# Reading a minibinder interface, mutant by mutant

The target is an HTH cro/C1-type domain-containing protein from Arcobacteraceae.

Target sequence: MNYRDFLNYLKENNLTVRQIEKELGYSPKSIQNNWKKNDNVPEKALSNLHKFLKLKKQNLEINNLLNNNINNVQLPSHIYKIAKEKSLKSGITIEEYISSLIISKI

Starting binder sequence: SEEEVRAKEAFLAELQAFLAELEADDAEMTADGKADPTAHGHVRWMIGQVRENIRLAELKIQQAKAEGALVRYISALVEGRPPQ

All structures here are computed, and every effect on binding is a prediction that no experiment has checked.

## F11D/E28D/E67D

On the binder's first helix, F11 lies against target Q58, E61, I62 and L65, and E28 forms a salt bridge with target K44. Binder loop residue E67 grazes target I70 and V73. What happens when all three become aspartate?

Predicted affinity decreases sharply, and the starting design remains the running best. The mutant cannot be placed reliably on the target. Putting a charge beside hydrophobic side chains is a plausible cause, though the shorter acids at 28 and 67 could contribute.

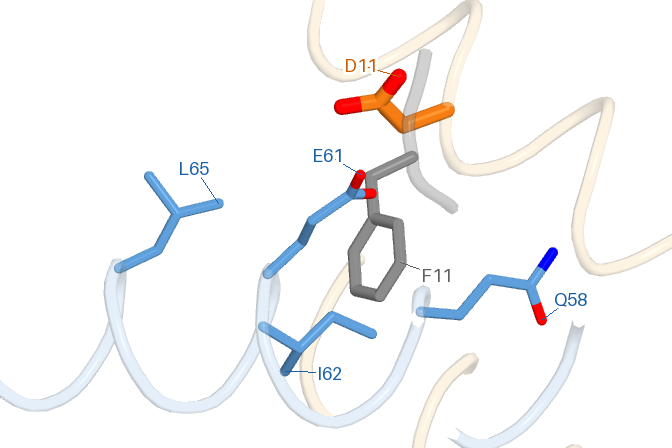
F11D beside target Q58, E61, I62 and L65, with the old side chain gray, the new one orange and target residues blue. Dashes in these pictures mark polar contacts in a single prediction; the description keeps to bonds found in a majority of the models.

## F18Y/K60F/Y73M

Binder F18, on the first helix, rests on target K51, K54, L55 and Q58. On the binder's second helix, K60 meets target L65 and L66, and on its third, Y73 brushes target K105. Does a mutation on each helix help?

The combination is a predicted loss and is dropped. Binder Y18 hydrogen-bonds to the backbone of target K51 and still touches both lysines, but leaves L55 and Q58. Binder F60 keeps the same leucine partners, while M73 reaches target I102. The lost packing at 18 may outweigh the new contacts, but no mutation is isolated.

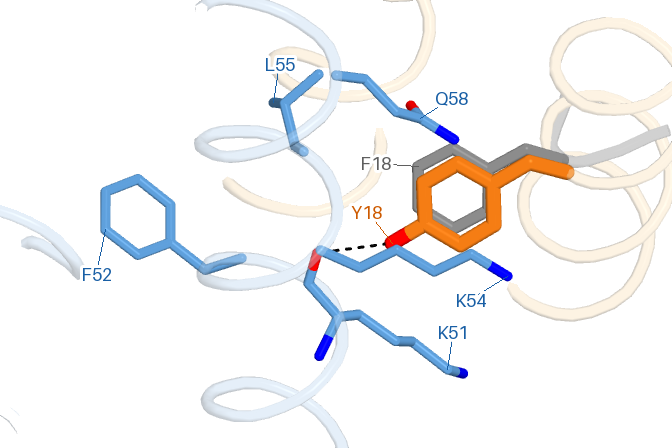
F18Y with target K51, F52, K54, L55 and Q58, the old binder superimposed on the new pose.

## F18E/V71K/E79D

Binder F18 sits by target L55 and its neighbors, while V71 and E79 on the third helix touch target P76 and I79, respectively. Can the interface take two new charges and a shorter acid?

This mutant comes out far behind in the prediction, with no dependable bound arrangement. Charges now replace nonpolar groups on separate helices, and the cost of stripping water from either could explain the result.

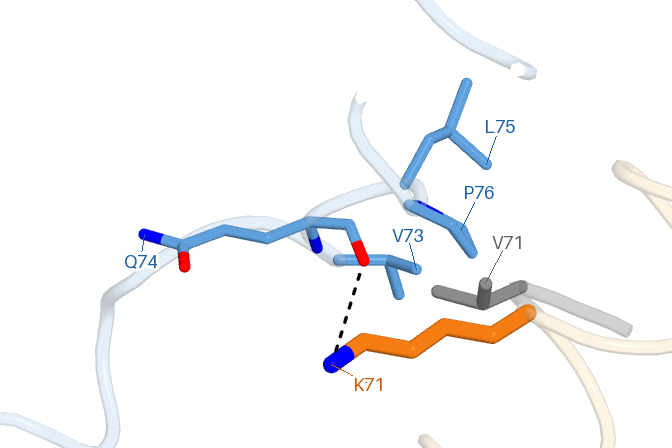
V71K near target V73, Q74, L75 and P76.

## F18E/E21A/S75E

Binder F18 and E21 both meet target K54, the first through packing and the second through a salt bridge. Binder S75, on the third helix, touches target I79. How does F18E fare with these companions?

The set is predicted to diminish binding greatly, and the modeled complex is too uncertain to read contacts from. Suspicion falls on F18E, shared with the previous mutant, although removing the acid at 21 might also hurt.

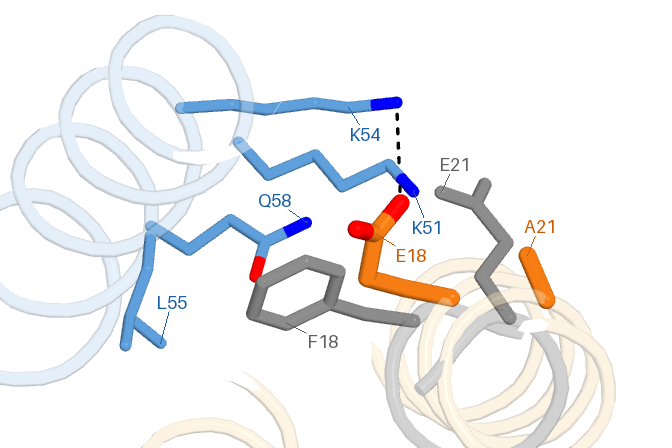
F18E and E21A facing target K51, K54, L55 and Q58.

## F18K/D25P/I74V

Target K51 lies against binder F18 and pairs with binder D25 on the same helix. On the third helix, binder I74 nestles among target L75, I98 and I102. What do lysine, proline and valine do here?

They bring a large predicted loss, and no trustworthy pose emerges. Lysine at 18 may repel the target's lysines, proline removes a charge and can distort a helix, and valine fills less space. Their shares cannot be separated.

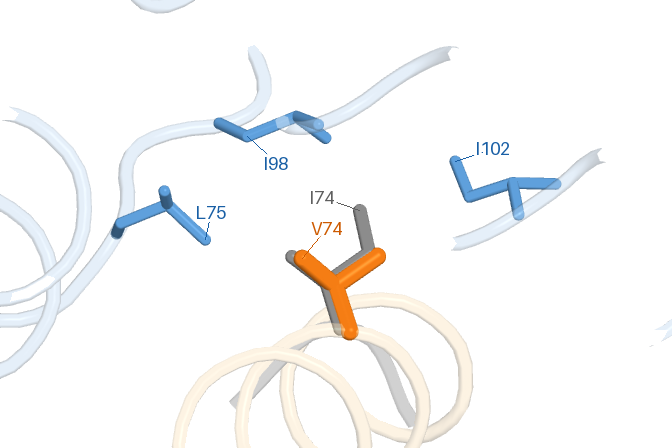
I74V with target L75, I98 and I102, the mutant superimposed on the earlier design's pose.

## S75E

Binder S75 offers target I79 only a small polar side chain. Does glutamate matter when it is the sole mutation?

Predicted affinity is essentially unchanged, so the starting design stays. Binder E75 still touches target I79, perhaps through its carbon stem with the charge left in water. S75E alone is therefore unlikely to explain the result for F18E/E21A/S75E.

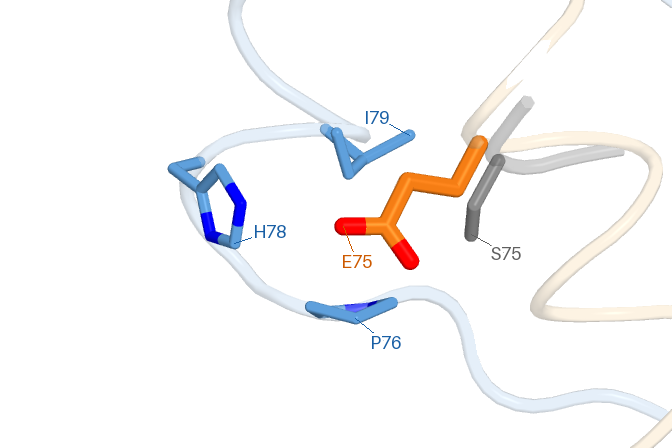
S75E alongside target P76, H78 and I79.

## H42F

Binder H42, on the second helix, hydrogen-bonds to the backbone of target E23 and leans on target L24 and F52. Is a nonpolar ring worth giving up that bond?

The swap is predicted to boost binding, and H42F is carried forward in the new running best. Binder F42 contacts target E23, L24, N48 and F52. Nearby, binder M29 reaches target K44, and target Y26 gains a hydrogen bond from binder D36 and packing from binder T38. This largely hydrophobic patch seems to reward close packing more than the original polar contact.

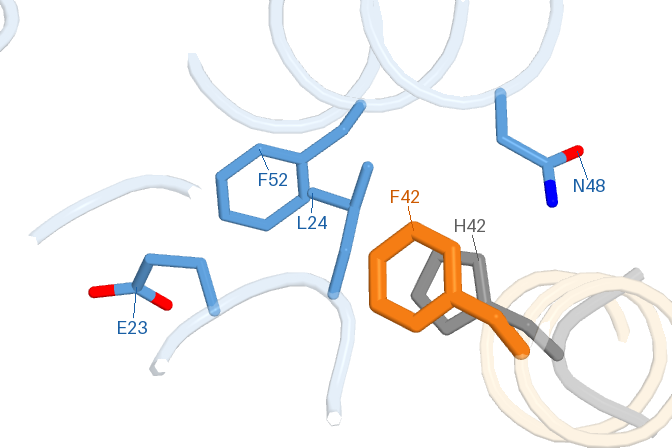
H42F among target E23, L24, N48 and F52.

## F18E

Binder F18 still spans target K51, K54, L55 and Q58. With lysines so close, could glutamate on its own be a good match?

Predicted affinity decreases steeply, and phenylalanine stays. Binder E18 does form a salt bridge with target K54, but binder E21 loses its own bridge to that lysine, and binder L22 leaves target K51. The ring probably serves to cover leucine and the lysines' hydrocarbon stems. A patch bearing positive charges can still favor a hydrophobic partner.

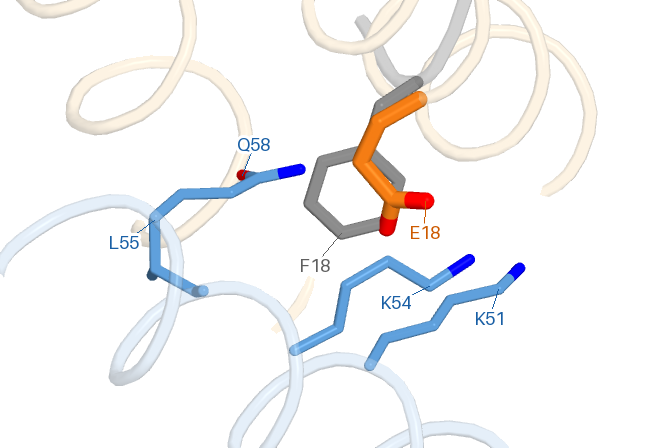
F18E against target K51, K54, L55 and Q58.

## L15Q/K60L/V71A

Binder L15, on the first helix, touches target Q58. Binder K60 lies on target L65 and L66, with a hydrogen bond to the L65 backbone, and binder V71 meets target P76. Where does this reshuffling of polarity and size lead?

It finishes about level in the prediction and is not kept. Binder Q15 hydrogen-bonds to target Q58, binder L60 contacts target L65, L66 and N69, and binder A71 only skims the surface. Other contacts come and go, with the bridge from binder E21 to target K54 among those lost. Gains and losses may cancel.

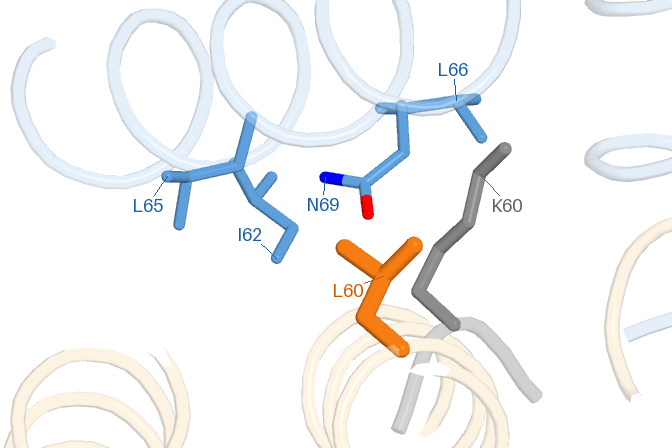
K60L with target I62, L65, L66 and N69, the old binder overlaid on the new pose.

## F18E/Q49V/V71A

Binder F18 and second-helix Q49 share target L55, while binder V71 touches target P76. What follows when glutamate at 18 comes with smaller side chains at the other two sites?

The mutant is far inferior by the score, and its placement is unresolved. F18E alone already causes a large predicted loss, so little can be inferred about Q49V or V71A.

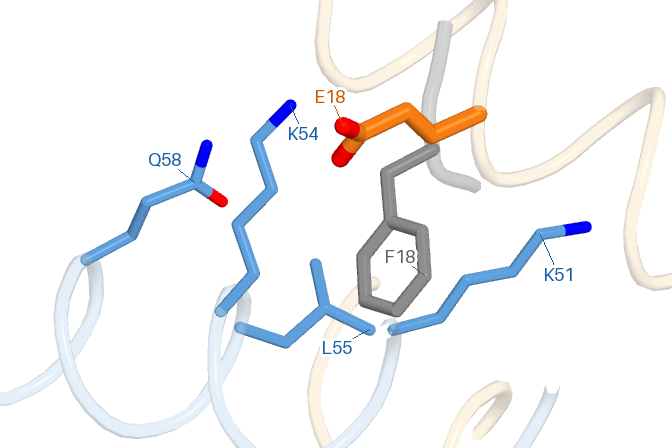
F18E and the surrounding target residues K51, K54, L55 and Q58.

## E58K/K60L/Q63F

All three sites lie on the binder's second helix. E58 has no lasting target contact, K60 meets target L65 and L66, and Q63 touches target I70. What comes of a charge reversal and two hydrophobic replacements?

Predicted affinity increases greatly, and all three join H42F in the running best. Binder L60 lies on target L65 and L66, binder F63 just grazes target N69, and binder K58 has no steady partner. Elsewhere, binder R55 gains a hydrogen bond to the backbone of target I102, and binder L56 settles against target I102 and I103. Binder K8 and F11 leave target L65, and binder I74 leaves target I102.

Leucine suits a leucine patch, yet K60L also appears in an earlier mutant with no net gain. The benefit may come from a shift in how the helix sits, and the credit belongs to the set.

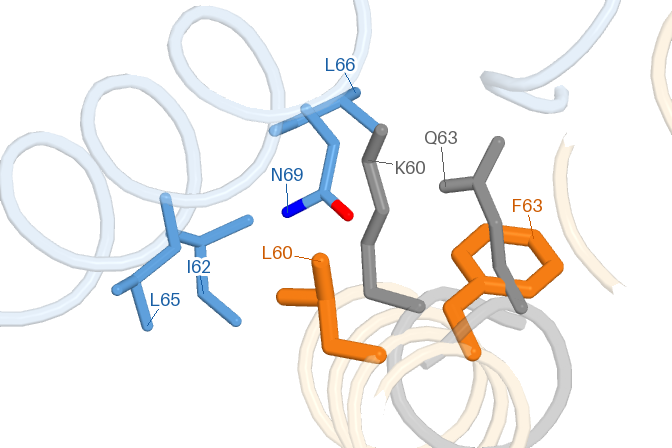
K60L and Q63F with target I62, L65, L66 and N69, the old binder aligned to the new pose.

## D36L/M46I/L77W

Binder loop residue D36 now only brushes target Y26. Binder M46, on the second helix, reaches target N48, K51, F52 and L55, and L77, on the third, meets target L101 and I102. Do these hydrophobic substitutions improve the fit?

The mutant comes out behind in the prediction and is set aside. Binder L36 finds no steady partner, I46 retains only target K51 and L55, and W77 trades target I102 for K105. Binder E28 and M29 also lose target K44. Poorer shape matching is a possible reason, though the responsible site is unclear.

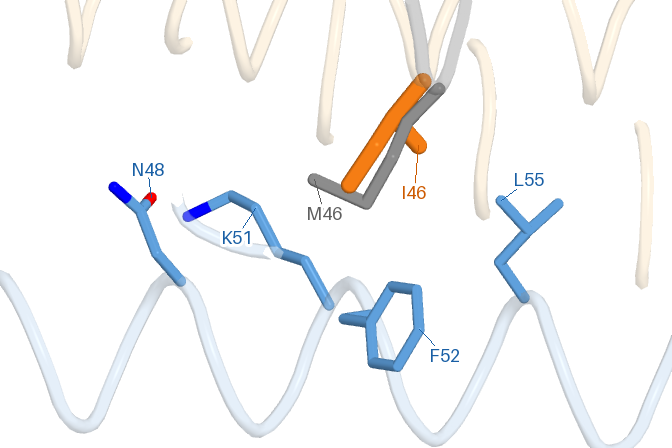
M46I next to target N48, K51, F52 and L55.

## M46G

Given its contacts with target N48, K51, F52 and L55, what happens if binder M46 loses its side chain altogether?

Predicted binding holds about steady, and the running best keeps methionine. Binder G46 has no persistent contact, and binder W45 leaves target F52. Binder F42 picks up target K51, which may compensate. A well-connected residue can evidently be dispensable.

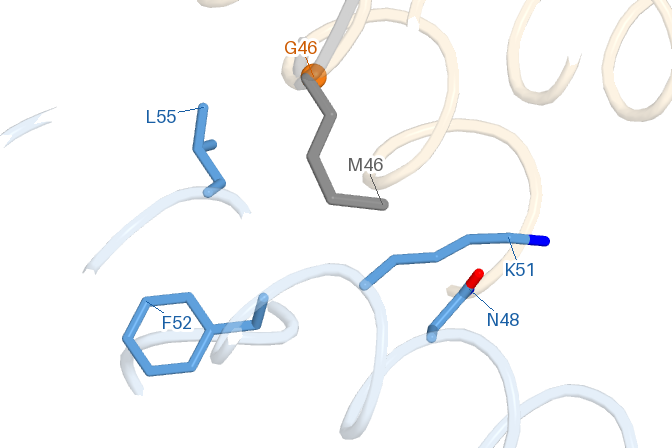
M46G beside target N48, K51, F52 and L55.

## W45L

Next door, binder W45 covers target F52 and L55. Can the smaller leucine stand in for it?

The prediction is roughly a tie, so tryptophan remains. Binder L45 makes no steady contact with the target, suggesting that the large ring adds little net benefit while its neighbors are intact.

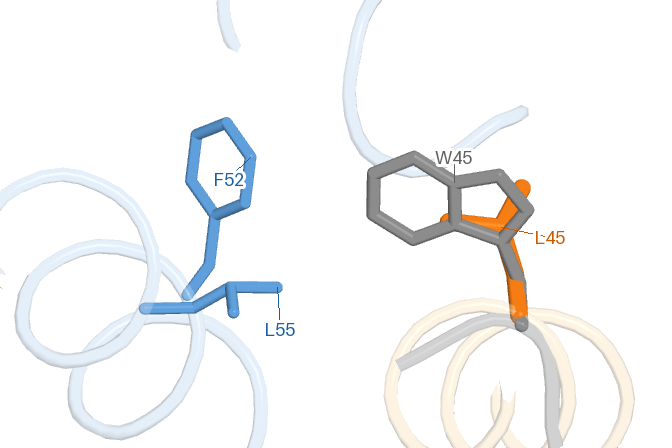
W45L opposite target F52 and L55.

## F11L/M46N/L60W

Binder F11 touches target Q58, E61 and I62, binder M46 lies in the patch around target F52, and binder L60 meets target L65 and L66. What results from making the first smaller, the second polar and the third bulkier?

The result is a large predicted loss, and none is kept. Binder L11 loses target E61, N46 makes only glancing contacts, and W60 still meets both target leucines. Binder F18 also leaves target Q58, and binder N53 stops packing against target I62. Since glycine is tolerated at 46, losing methionine alone seems insufficient. A buried amide, crowding at 60 or reduced coverage at 11 could each contribute.

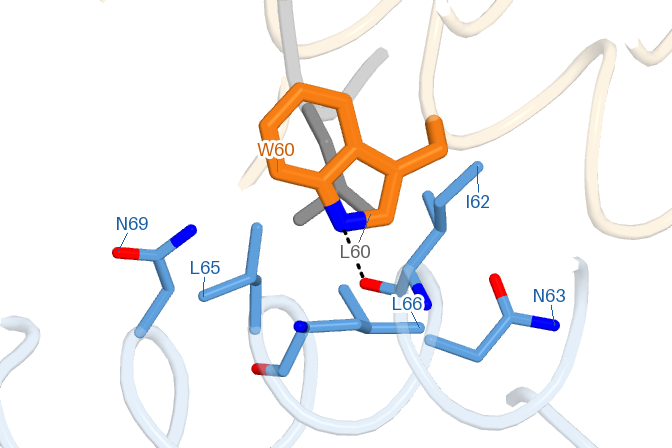
L60W amid target I62, N63, L65, L66 and N69.

## R55K

Binder R55, on the second helix, hydrogen-bonds to target S104 and the backbone of target I102. Does lysine, with the same charge, serve as well?

Predicted affinity scarcely moves, and arginine is retained. Binder K55 touches target I106 instead, while binder L56 exchanges target I102 and I103 for L66. The hydrogen bonds appear replaceable by other contacts.

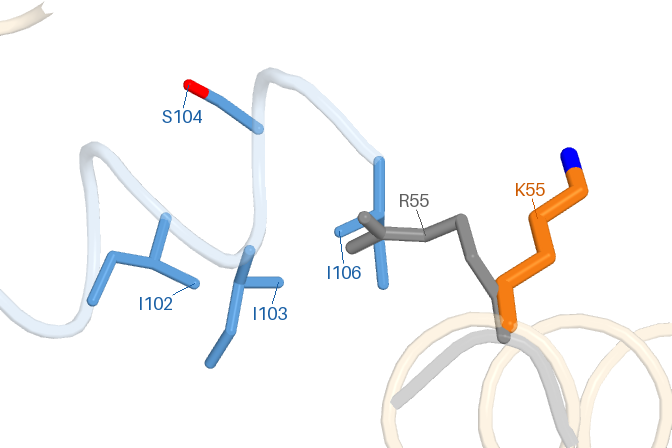
R55K near target I102, I103, S104 and I106.

## E14D

Binder E14, on the first helix, makes only faint contact with target Q58. Does shortening it change anything?

There is no appreciable predicted gain or loss, and the running best stands. Binder D14 grazes the same residue, as might be expected for a peripheral site that keeps its charge.

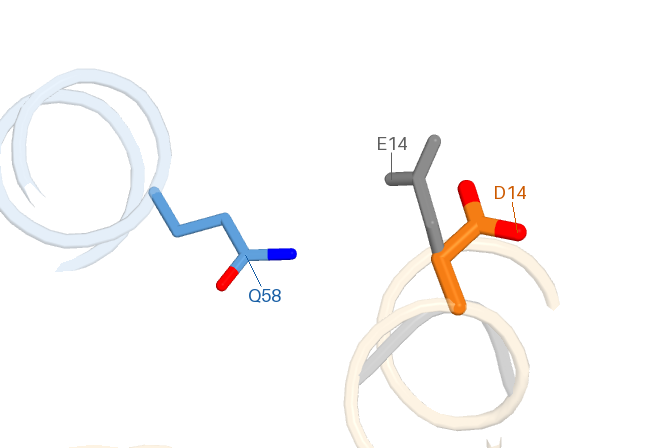
E14D beside target Q58.

## H42F/E58K/K60L/Q63F

The overall best design carries these four mutations and comes out far ahead of the start in the prediction, with a confidently modeled interface.

Final binder sequence: SEEEVRAKEAFLAELQAFLAELEADDAEMTADGKADPTAHGFVRWMIGQVRENIRLAKLLIQFAKAEGALVRYISALVEGRPPQ

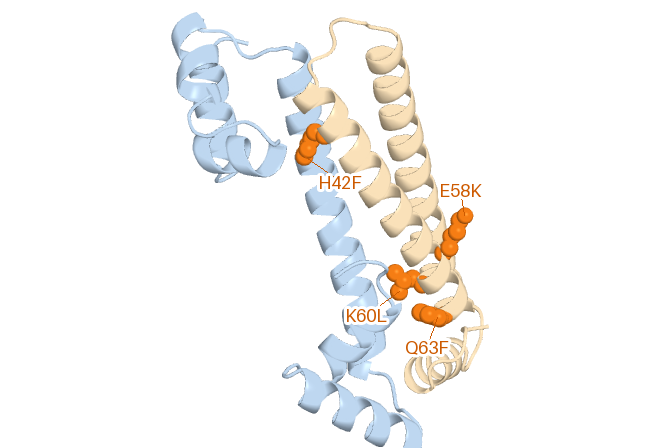
The whole final complex, with the target pale blue, the binder pale orange and side chains that differ from the start as orange spheres.

The predictions favor a binder that lays hydrophobic side chains along the target's helices. The clearest cases are phenylalanine at binder 18, over target L55 and the neighboring lysine stems, and phenylalanine at binder 42, against target L24 and F52. Leucine at binder 60, facing target L65 and L66, is favored together with binder K58 and F63.

The modeled interface also uses binder F11 against target I62, the acids at binder 25 and 28 against target K51 and K44, and binder I74, L77 and V78 against the target's nonpolar surface around I79, I98 and L101. Keeping their chemistry is reasonable, although none is tested alone. Binder positions 14, 45, 46, 55 and 75 each tolerate the single mutation tried.

Above all, the predictions argue against glutamate at binder 18, even when it makes a salt bridge. With less certainty, because the evidence comes from combinations, they disfavor lysine or tyrosine there, charges at binder 11 and 71, proline within the first helix and aromatic bulk at binder 60.